Researcher: The target is a TY-Chap N-terminal domain-containing protein from Methylobacterium, possibly just one domain of it.

Target sequence: MTGPRRSFVAAALALLLAQAAEAAPTPRDQFVTDHLCAVRTRLTHIHERGPRDTSRNRFLVVAIRGEPQSYVQCIFVDEDRTMLCEASSGAYRDRDDSGIRRHLRPEAVAALHRLGFSQPDPKSNFQRTVDLGMPPDLDIPARLILTALFDAYDGAGAQALDMHAPMAGGEPACGVASAGRSEPMTTM

The starting design is a 65-residue minibinder: MSEEKIELMEGRIQFLARYIIEEAKKGNFKQAKDAIKELIKKFGKEKVSKEVFKAYEEAKKEKKK

Predicted starting complex, target first:
Amino acid sequence: MTGPRRSFVAAALALLLAQAAEAAPTPRDQFVTDHLCAVRTRLTHIHERGPRDTSRNRFLVVAIRGEPQSYVQCIFVDEDRTMLCEASSGAYRDRDDSGIRRHLRPEAVAALHRLGFSQPDPKSNFQRTVDLGMPPDLDIPARLILTALFDAYDGAGAQALDMHAPMAGGEPACGVASAGRSEPMTTM
Amino acid sequence: MSEEKIELMEGRIQFLARYIIEEAKKGNFKQAKDAIKELIKKFGKEKVSKEVFKAYEEAKKEKKK
Repeated sequence: MTGPRRSFVAAALALLLAQAAEAAPTPRDQFVTDHLCAVRTRLTHIHERGPRDTSRNRFLVVAIRGEPQSYVQCIFVDEDRTMLCEASSGAYRDRDDSGIRRHLRPEAVAALHRLGFSQPDPKSNFQRTVDLGMPPDLDIPARLILTALFDAYDGAGAQALDMHAPMAGGEPACGVASAGRSEPMTTM
Repeated sequence: MSEEKIELMEGRIQFLARYIIEEAKKGNFKQAKDAIKELIKKFGKEKVSKEVFKAYEEAKKEKKK
């Protein structure tokens, strides 16, 4: 770029690129987007099994793989109008007593508080209820679970999630290939 | 304790029991042992033993695949 006129064009382009970057998904948004379908589908399967009196184990646990004390768990309550969610207090000790991954740092506690979780006593898990609306919008709890995992349990550093939902069936049909395969699902 | 809270607790135990079995299969016996001790401390030996045994049986079935 030579001369002042080209400098203005470069500056304008830089501003446009900065604005586009501000609109781009954050790592947090990408993490939620990457896992949303898997979580929503499991919640949907649990919901569709029918009411509590004919269907048991109406909960989902989602955790950072390899870190069983880094989890969020939600259960359907009040005829599926609400979910009761718990986020781990991090009471598990590891072999090297690293604490950081097994005990919540102040930043993680603050993140859970910002997400509306509270701790009824210092040794309890963090708790929150989530209104689902009518009909239930299962994206609400799915996004909360994933946001909490990212914000409080270092989800950005995790390679995979472990999910536990009794009778939820196999892997969801979300169009996501197995990690590391990178194959398109089909020509479709 | 309401029925929902009991189920929530059981789901946590089930999940951690599966983790224990998977860590033991990888040879991570200290992690598995530490996890069992924490589960027993929080939830009692009877419930934990039941869920760990159940997870072990499930893992045996999956190995046939």

Where does it sit?

Modeller: Mainly through its first helix, it lies across target strands bearing Val61, Tyr71, Ile75, Glu86 and His164, bordered by loops carrying Arg56, Pro68 and Tyr92. All structures and binding effects here are computed estimates, untested by experiment. Each round edits the best binder so far, called the reference.

Researcher: The opening round is Glu4Lys + Phe15Gln + Leu16Ile, all in the first helix. Glu4 rests on target Val77, Phe15 on Val61, Ala63, Pro68, Asp162 and His164, and Leu16 grazes Pro68 and Gln69. What would you expect?

Modeller: Expect weaker binding, with no reliable placement on the target. Losing the broad Phe15 ring is a plausible cause, though the edits cannot be separated.

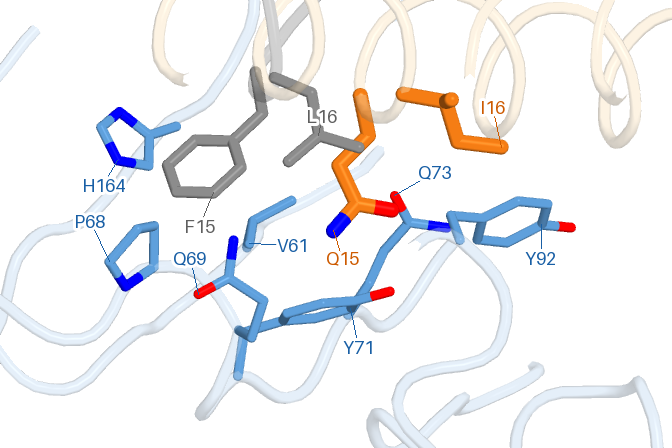
Phe15Gln + Leu16Ile near target Val61, Pro68 and His164, with old side chains gray, new ones orange and target residues blue. In every panel, a dashed line is a polar contact in that particular model; the discussion ignores those that don't recur across predictions.

Researcher: Take Glu4Gln + Glu7Tyr + Leu8Tyr. Glu4 touches target Val77, and Glu7 pairs with Arg52. Leu8 nestles among Gln73, Ile75, Leu84 and Glu86, with a backbone hydrogen bond to Gln73. Weaker or stronger?

Modeller: Weaker, by prediction, and the binder's position becomes uncertain. Tyrosine may be too bulky for the hollow that Leu8 fills.

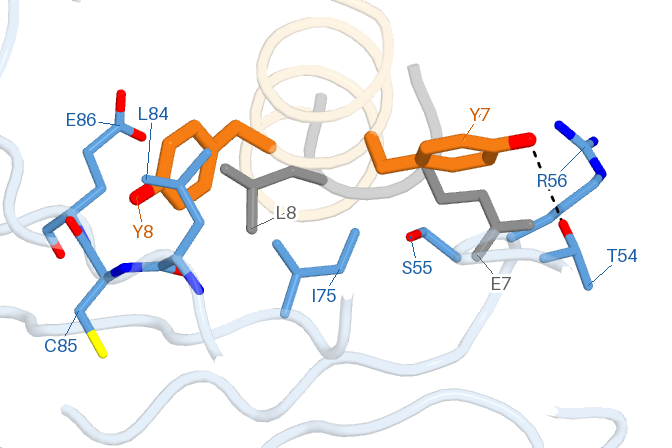
Leu8Tyr + Glu7Tyr near target Arg56, Ile75 and Leu84.

Researcher: In Lys5Val + Gly11Val + Arg12Asp, Lys5 hydrogen-bonds to target Gln127, and Gly11 skims Phe59, Val61, Gln73 and His164. Arg12 lies on Tyr71 and pairs with Glu86. Is it worth keeping?

Modeller: No, predicted binding declines, without a dependable pose. Valine may crowd the space over Gly11, and aspartate could repel target Glu86.

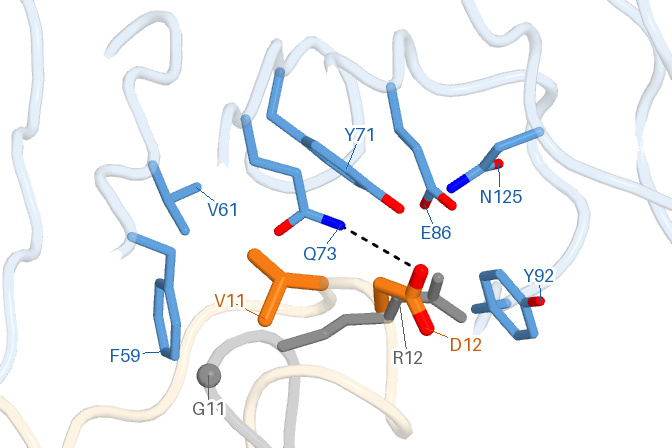
Arg12Asp + Gly11Val near target Val61, Tyr71 and Glu86.

Researcher: Ile6Val changes a first-helix residue with no lasting target contact. The variant and the reference bind about equally: true or false?

Modeller: True, as modelled. Valine makes no contact either, so one carbon fewer seems immaterial. The starting design remains the reference.

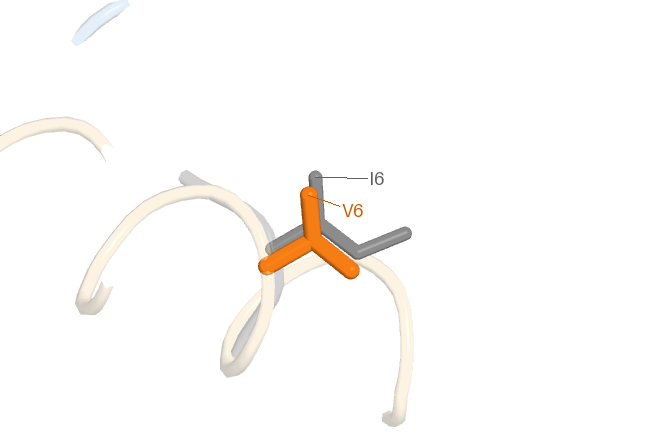
Ile6Val, with no target residue close enough to draw.

Researcher: What happens to affinity with Arg12Leu + Tyr19Leu + Lys26Glu? Arg12 meets target Tyr71 and Glu86, Tyr19 leans on Pro68, and Lys26 has no regular partner.

Modeller: Predicted affinity rises, and this becomes the reference. Leu12 gives up the salt bridge but lies against both Tyr71 and Tyr92, while Leu19 keeps Pro68 and Glu26 stays free. Binder Leu8 gains target Cys74, and binder Glu38 moves from Tyr92 to Asp94. A nonpolar side chain plausibly suits those aromatic rings, but the credit belongs to the set.

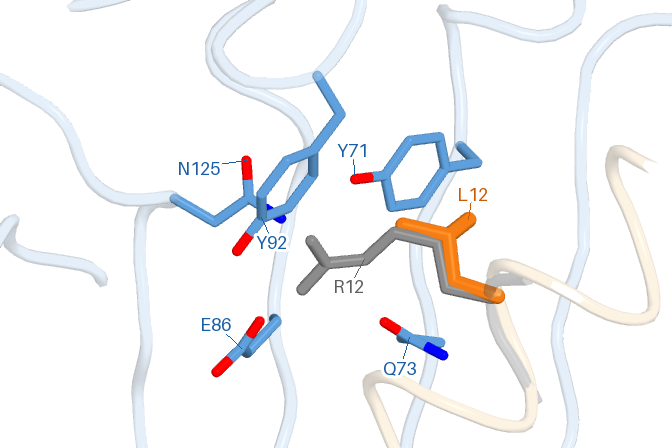
Arg12Leu near target Tyr71, Glu86 and Tyr92.

Researcher: Ala55, in the binder's third helix, has no stable contact with the target. Is Ala55Ile a gain, a loss or neutral?

Modeller: A predicted loss. Isoleucine does not engage the target either, so the contacts offer no explanation.

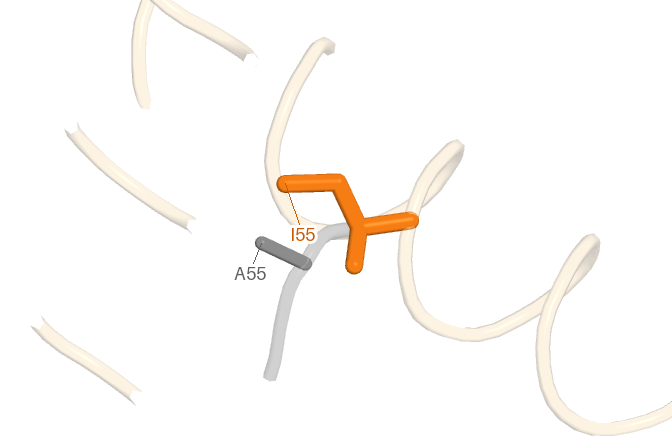
Ala55Ile, with no target residue within drawing range.

Researcher: What would you expect from Lys5Glu + Glu7Arg + Ala55Ile? Lys5 now touches target Leu84 and Gln127, Glu7 pairs with Arg52 and Arg56 and rests on Ile75, and Ala55 is free.

Modeller: Expect much weaker binding and no trustworthy pose. Ala55Ile is already unfavorable alone, and Glu5 might repel target Glu86. The part played by Arg7 cannot be read from this.

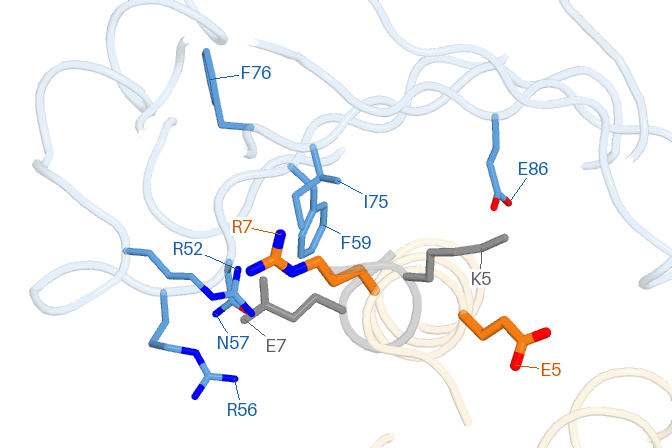
Glu7Arg + Lys5Glu laid onto the reference pose, near target Arg52, Arg56 and Glu86.

Researcher: Glu7Asp + Leu8Val shortens two neighbors. Glu7 reaches target Arg52, Arg56 and Ile75, while Leu8 contacts Gln73, Cys74, Ile75, Leu84 and Glu86. Weaker or stronger?

Modeller: Far weaker in the prediction, which finds no settled position. The shorter side chains may fall short of their partners, and both favor a helix less.

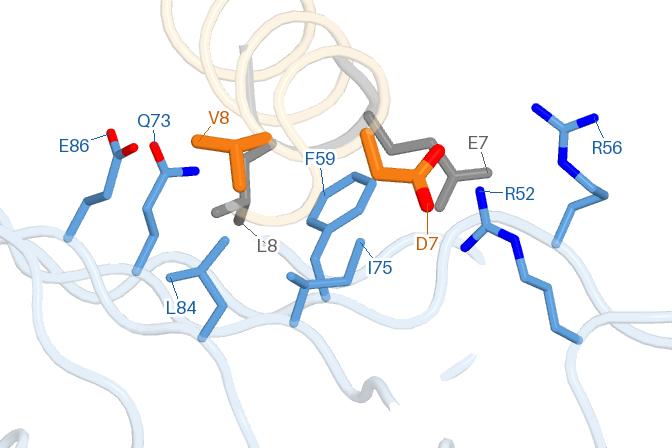
Leu8Val + Glu7Asp laid onto the reference pose, near target Arg56, Ile75 and Leu84.

Researcher: Would Glu3Asp + Glu7Arg be worth keeping? Both glutamates pair with target Arg52, and Glu7 also meets Arg56 and Ile75.

Modeller: Yes, predicted binding improves, giving a new reference. Asp3 has no steady partner, and Arg7 lies along target Ser55, Arg56 and Ile75. Binder Leu8 lets go of Cys74, and Glu38 no longer rests on Asp94. Those salt bridges appear dispensable, and arginine's long chain may fit this surface well, although neither edit is isolated.

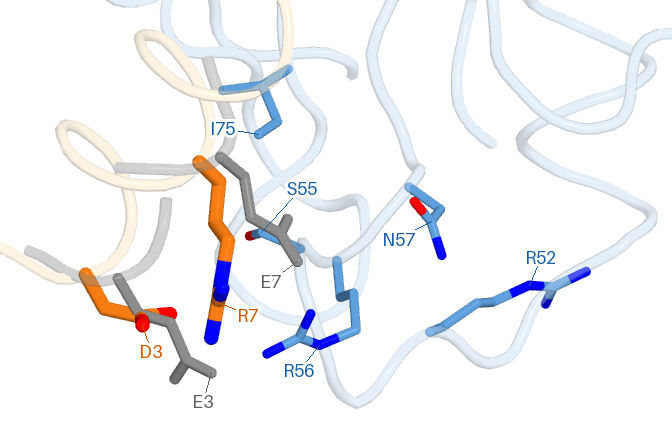
Glu7Arg + Glu3Asp near target Arg52, Ser55, Arg56 and Ile75.

Researcher: Consider Phe15Asp + Leu16Phe + Arg18Asn. Phe15 covers the target patch around Val61, Leu16 brushes Pro68 and Gln69, and Arg18 just reaches His164. Binding stays about equal: true or false?

Modeller: False; it is predicted to be far worse, with no credible placement. Aspartate would put a charge on a largely nonpolar patch, beside target Asp162, which may be the main cost.

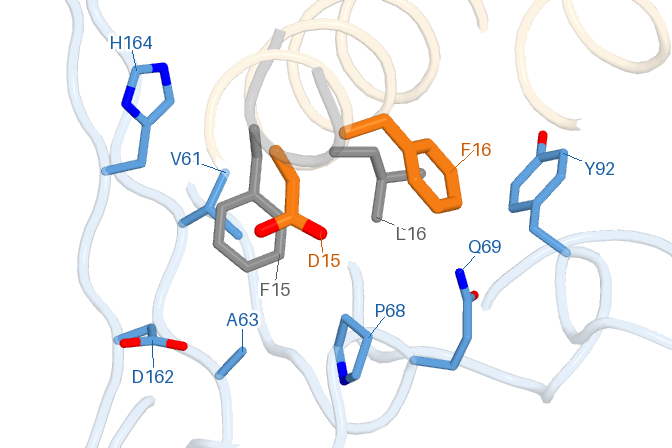
Phe15Asp + Leu16Phe laid onto the reference pose, near target Val61, Pro68 and Asp162.

Researcher: What happens with Lys5Glu + Gly11Ala + Gln14Lys? Lys5 now pairs with target Glu86, Gly11 sits just over Phe59 and Val61, and Gln14 lies against His164 and hydrogen-bonds to it.

Modeller: Predicted affinity falls sharply, and the pose is unresolved. Possible reasons are charge repulsion at binder position 5, crowding at 11 and a lost hydrogen bond at 14.

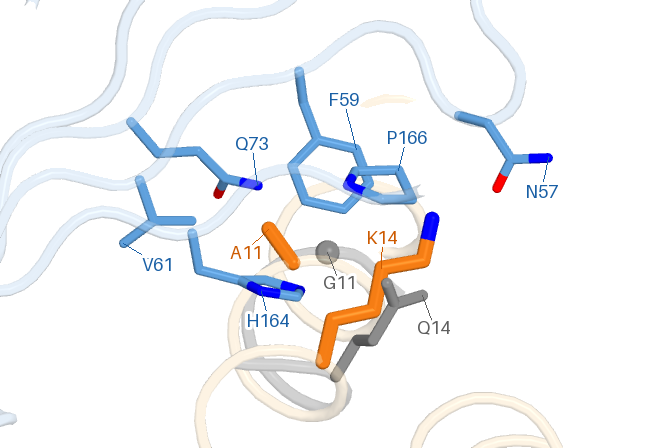
Gln14Lys + Gly11Ala laid onto the reference pose, near target Phe59, Val61 and His164.

Researcher: Asn28 is in a binder loop, without a consistent target contact. Is Asn28Leu a gain, a loss or neutral?

Modeller: A loss, as computed. Leu28 reaches target Gly66 and the pose shifts. Binder Glu10, Arg18 and Gln31 gain Arg56, His164 and Pro68 respectively, but binder Gln14 loses its hydrogen bond to His164 and Phe43 leaves Tyr92. The new contacts apparently do not repay those lost.

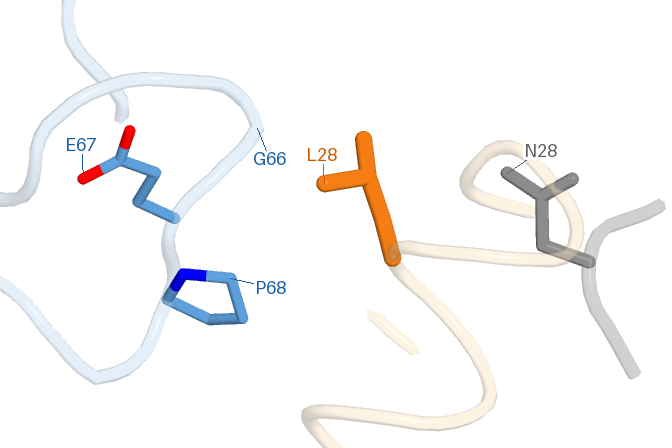
Asn28Leu near target Gly66, Glu67 and Pro68, with the old binder laid onto the new pose.

Researcher: What would you expect from Gly11Pro + Leu12Glu + Leu16Val? Gly11 lightly touches target Phe59 and Val61, Leu12 rests on Tyr71 and Tyr92, and Leu16 grazes Pro68 and Gln69.

Modeller: Expect much weaker binding, with the placement in doubt. Proline probably disrupts the helix, and glutamate would bring a charge to the tyrosines, near target Glu86.

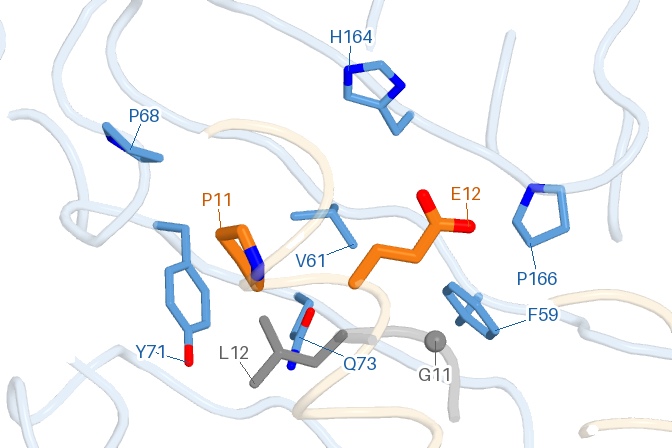
Leu12Glu + Gly11Pro near target Phe59, Val61 and Tyr71.

Researcher: In Lys5Tyr + Phe15Tyr + Leu16Asp, Lys5 pairs with target Glu86, Phe15 spans the patch from Val61 to His164, and Leu16 skims Pro68 and Gln69. Weaker or stronger?

Modeller: Predicted to be much weaker, with no convincing pose. A salt bridge goes, the added hydroxyl may not fit, and aspartate may destabilize the helix. Any of these could be responsible.

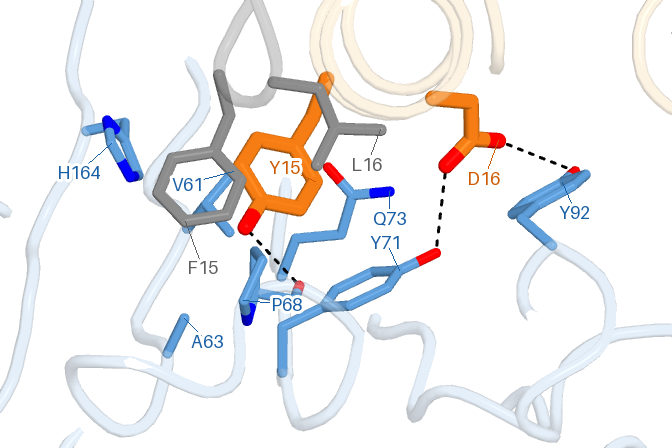
Phe15Tyr + Leu16Asp near target Val61, Ala63 and Pro68.

Researcher: Lys50, in the third helix, holds no steady target contact. Is Lys50Val worth keeping?

Modeller: Yes, modelled binding improves, and it joins the reference. Val50 has no steady contact either, so the contacts do not account for it. Removing a positive charge near target Arg56 might help.

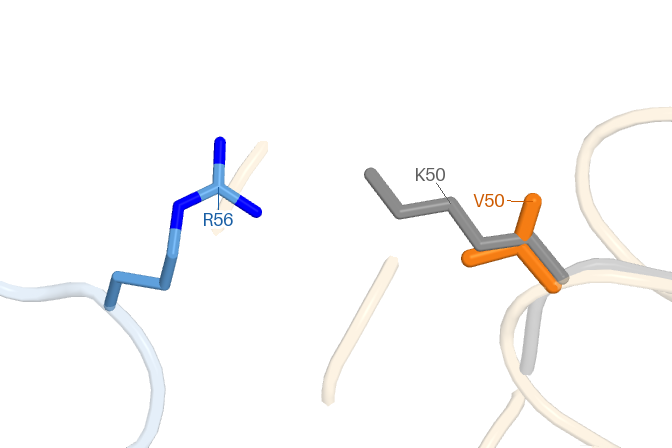
Lys50Val near target Arg56.

Researcher: Ala35Leu enlarges a second-helix residue that has no regular target partner. It binds about like the reference: true or false?

Modeller: False; predicted binding is far worse, and no reliable pose emerges. Target contacts do not explain this, but leucine may disturb how the binder's own helices fit together.

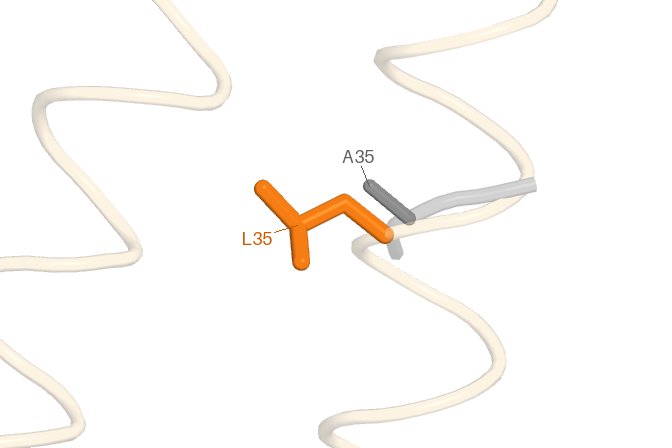
Ala35Leu laid onto the reference pose, with no target residue near enough to draw.

Researcher: What happens with Lys5Ala + Leu12Trp + Glu38Lys? Lys5 pairs with target Glu86, Leu12 meets Tyr71 and Tyr92, and second-helix Glu38 sits near the like-charged Asp94.

Modeller: Predicted affinity drops steeply, leaving the position uncertain. Tryptophan may be too large and the salt bridge may be missed, masking any benefit from Lys38.

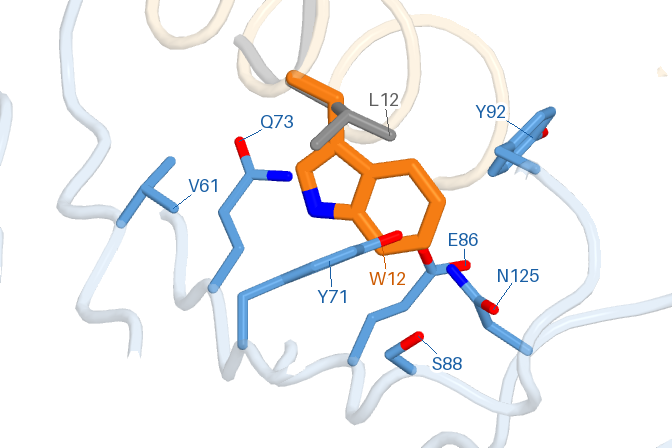
Leu12Trp laid onto the reference pose, near target Tyr71, Glu86 and Tyr92.

Researcher: Lys54, in the third helix, has no lasting contact with the target. Is Lys54Glu a gain, a loss or neutral?

Modeller: A predicted gain, and it is carried forward. Glu54 forms a salt bridge with target Arg56 and a hydrogen bond with Asn57. Binder Glu51 also pairs with Arg56, Gln14 bonds to Asn57, and Arg7 to the backbone of Ser55. The negative charge likely complements this target loop and helps the third helix engage it.

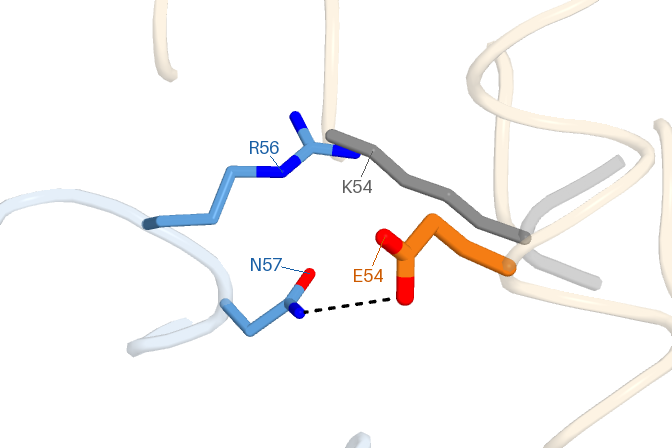
Lys54Glu near target Arg56 and Asn57.

Researcher: Which design is best overall?

Modeller: That one, with Glu3Asp + Glu7Arg + Arg12Leu + Tyr19Leu + Lys26Glu + Lys50Val + Lys54Glu. It is predicted to bind far better than the start, with a confidently modelled interface.

Final sequence: MSDEKIRLMEGLIQFLARLIIEEAKEGNFKQAKDAIKELIKKFGKEKVSVEVFEAYEEAKKEKKK

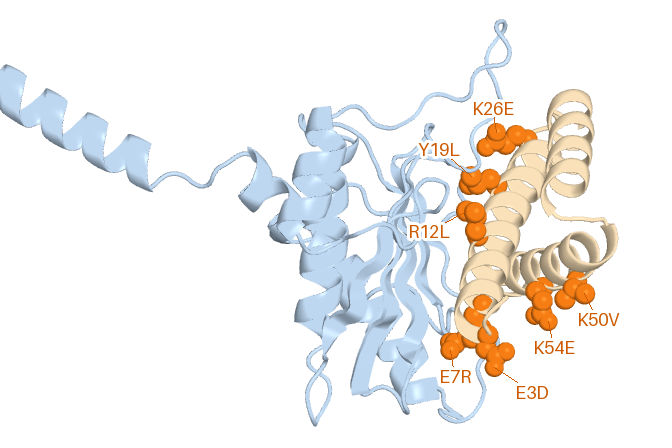
The final complex, with the target pale blue, the binder pale orange and side chains changed from the start as orange spheres.

Researcher: What does this target want from a binder?

Modeller: The predictions favor a first helix with snug nonpolar side chains: Leu8 on target Ile75 and Leu84, Leu12 on Tyr71 and Tyr92, Phe15 on the Val61 patch, and Leu19 on Pro68 and Met185. Around them, they favor Arg7 along target Ser55 and Ile75, Gln14 bonding to Asn57 and His164, and acidic binder residues at 10, 51 and 54 facing target Arg56.

They disfavor enlarging binder Gly11, resizing Leu8, placing acid at 12 or 15, and replacing Lys5 or Leu16, though all that evidence comes from combined edits. Single edits argue against leucine at binder positions 28 and 35 and isoleucine at 55, even though the original residues there make no steady contact with the target.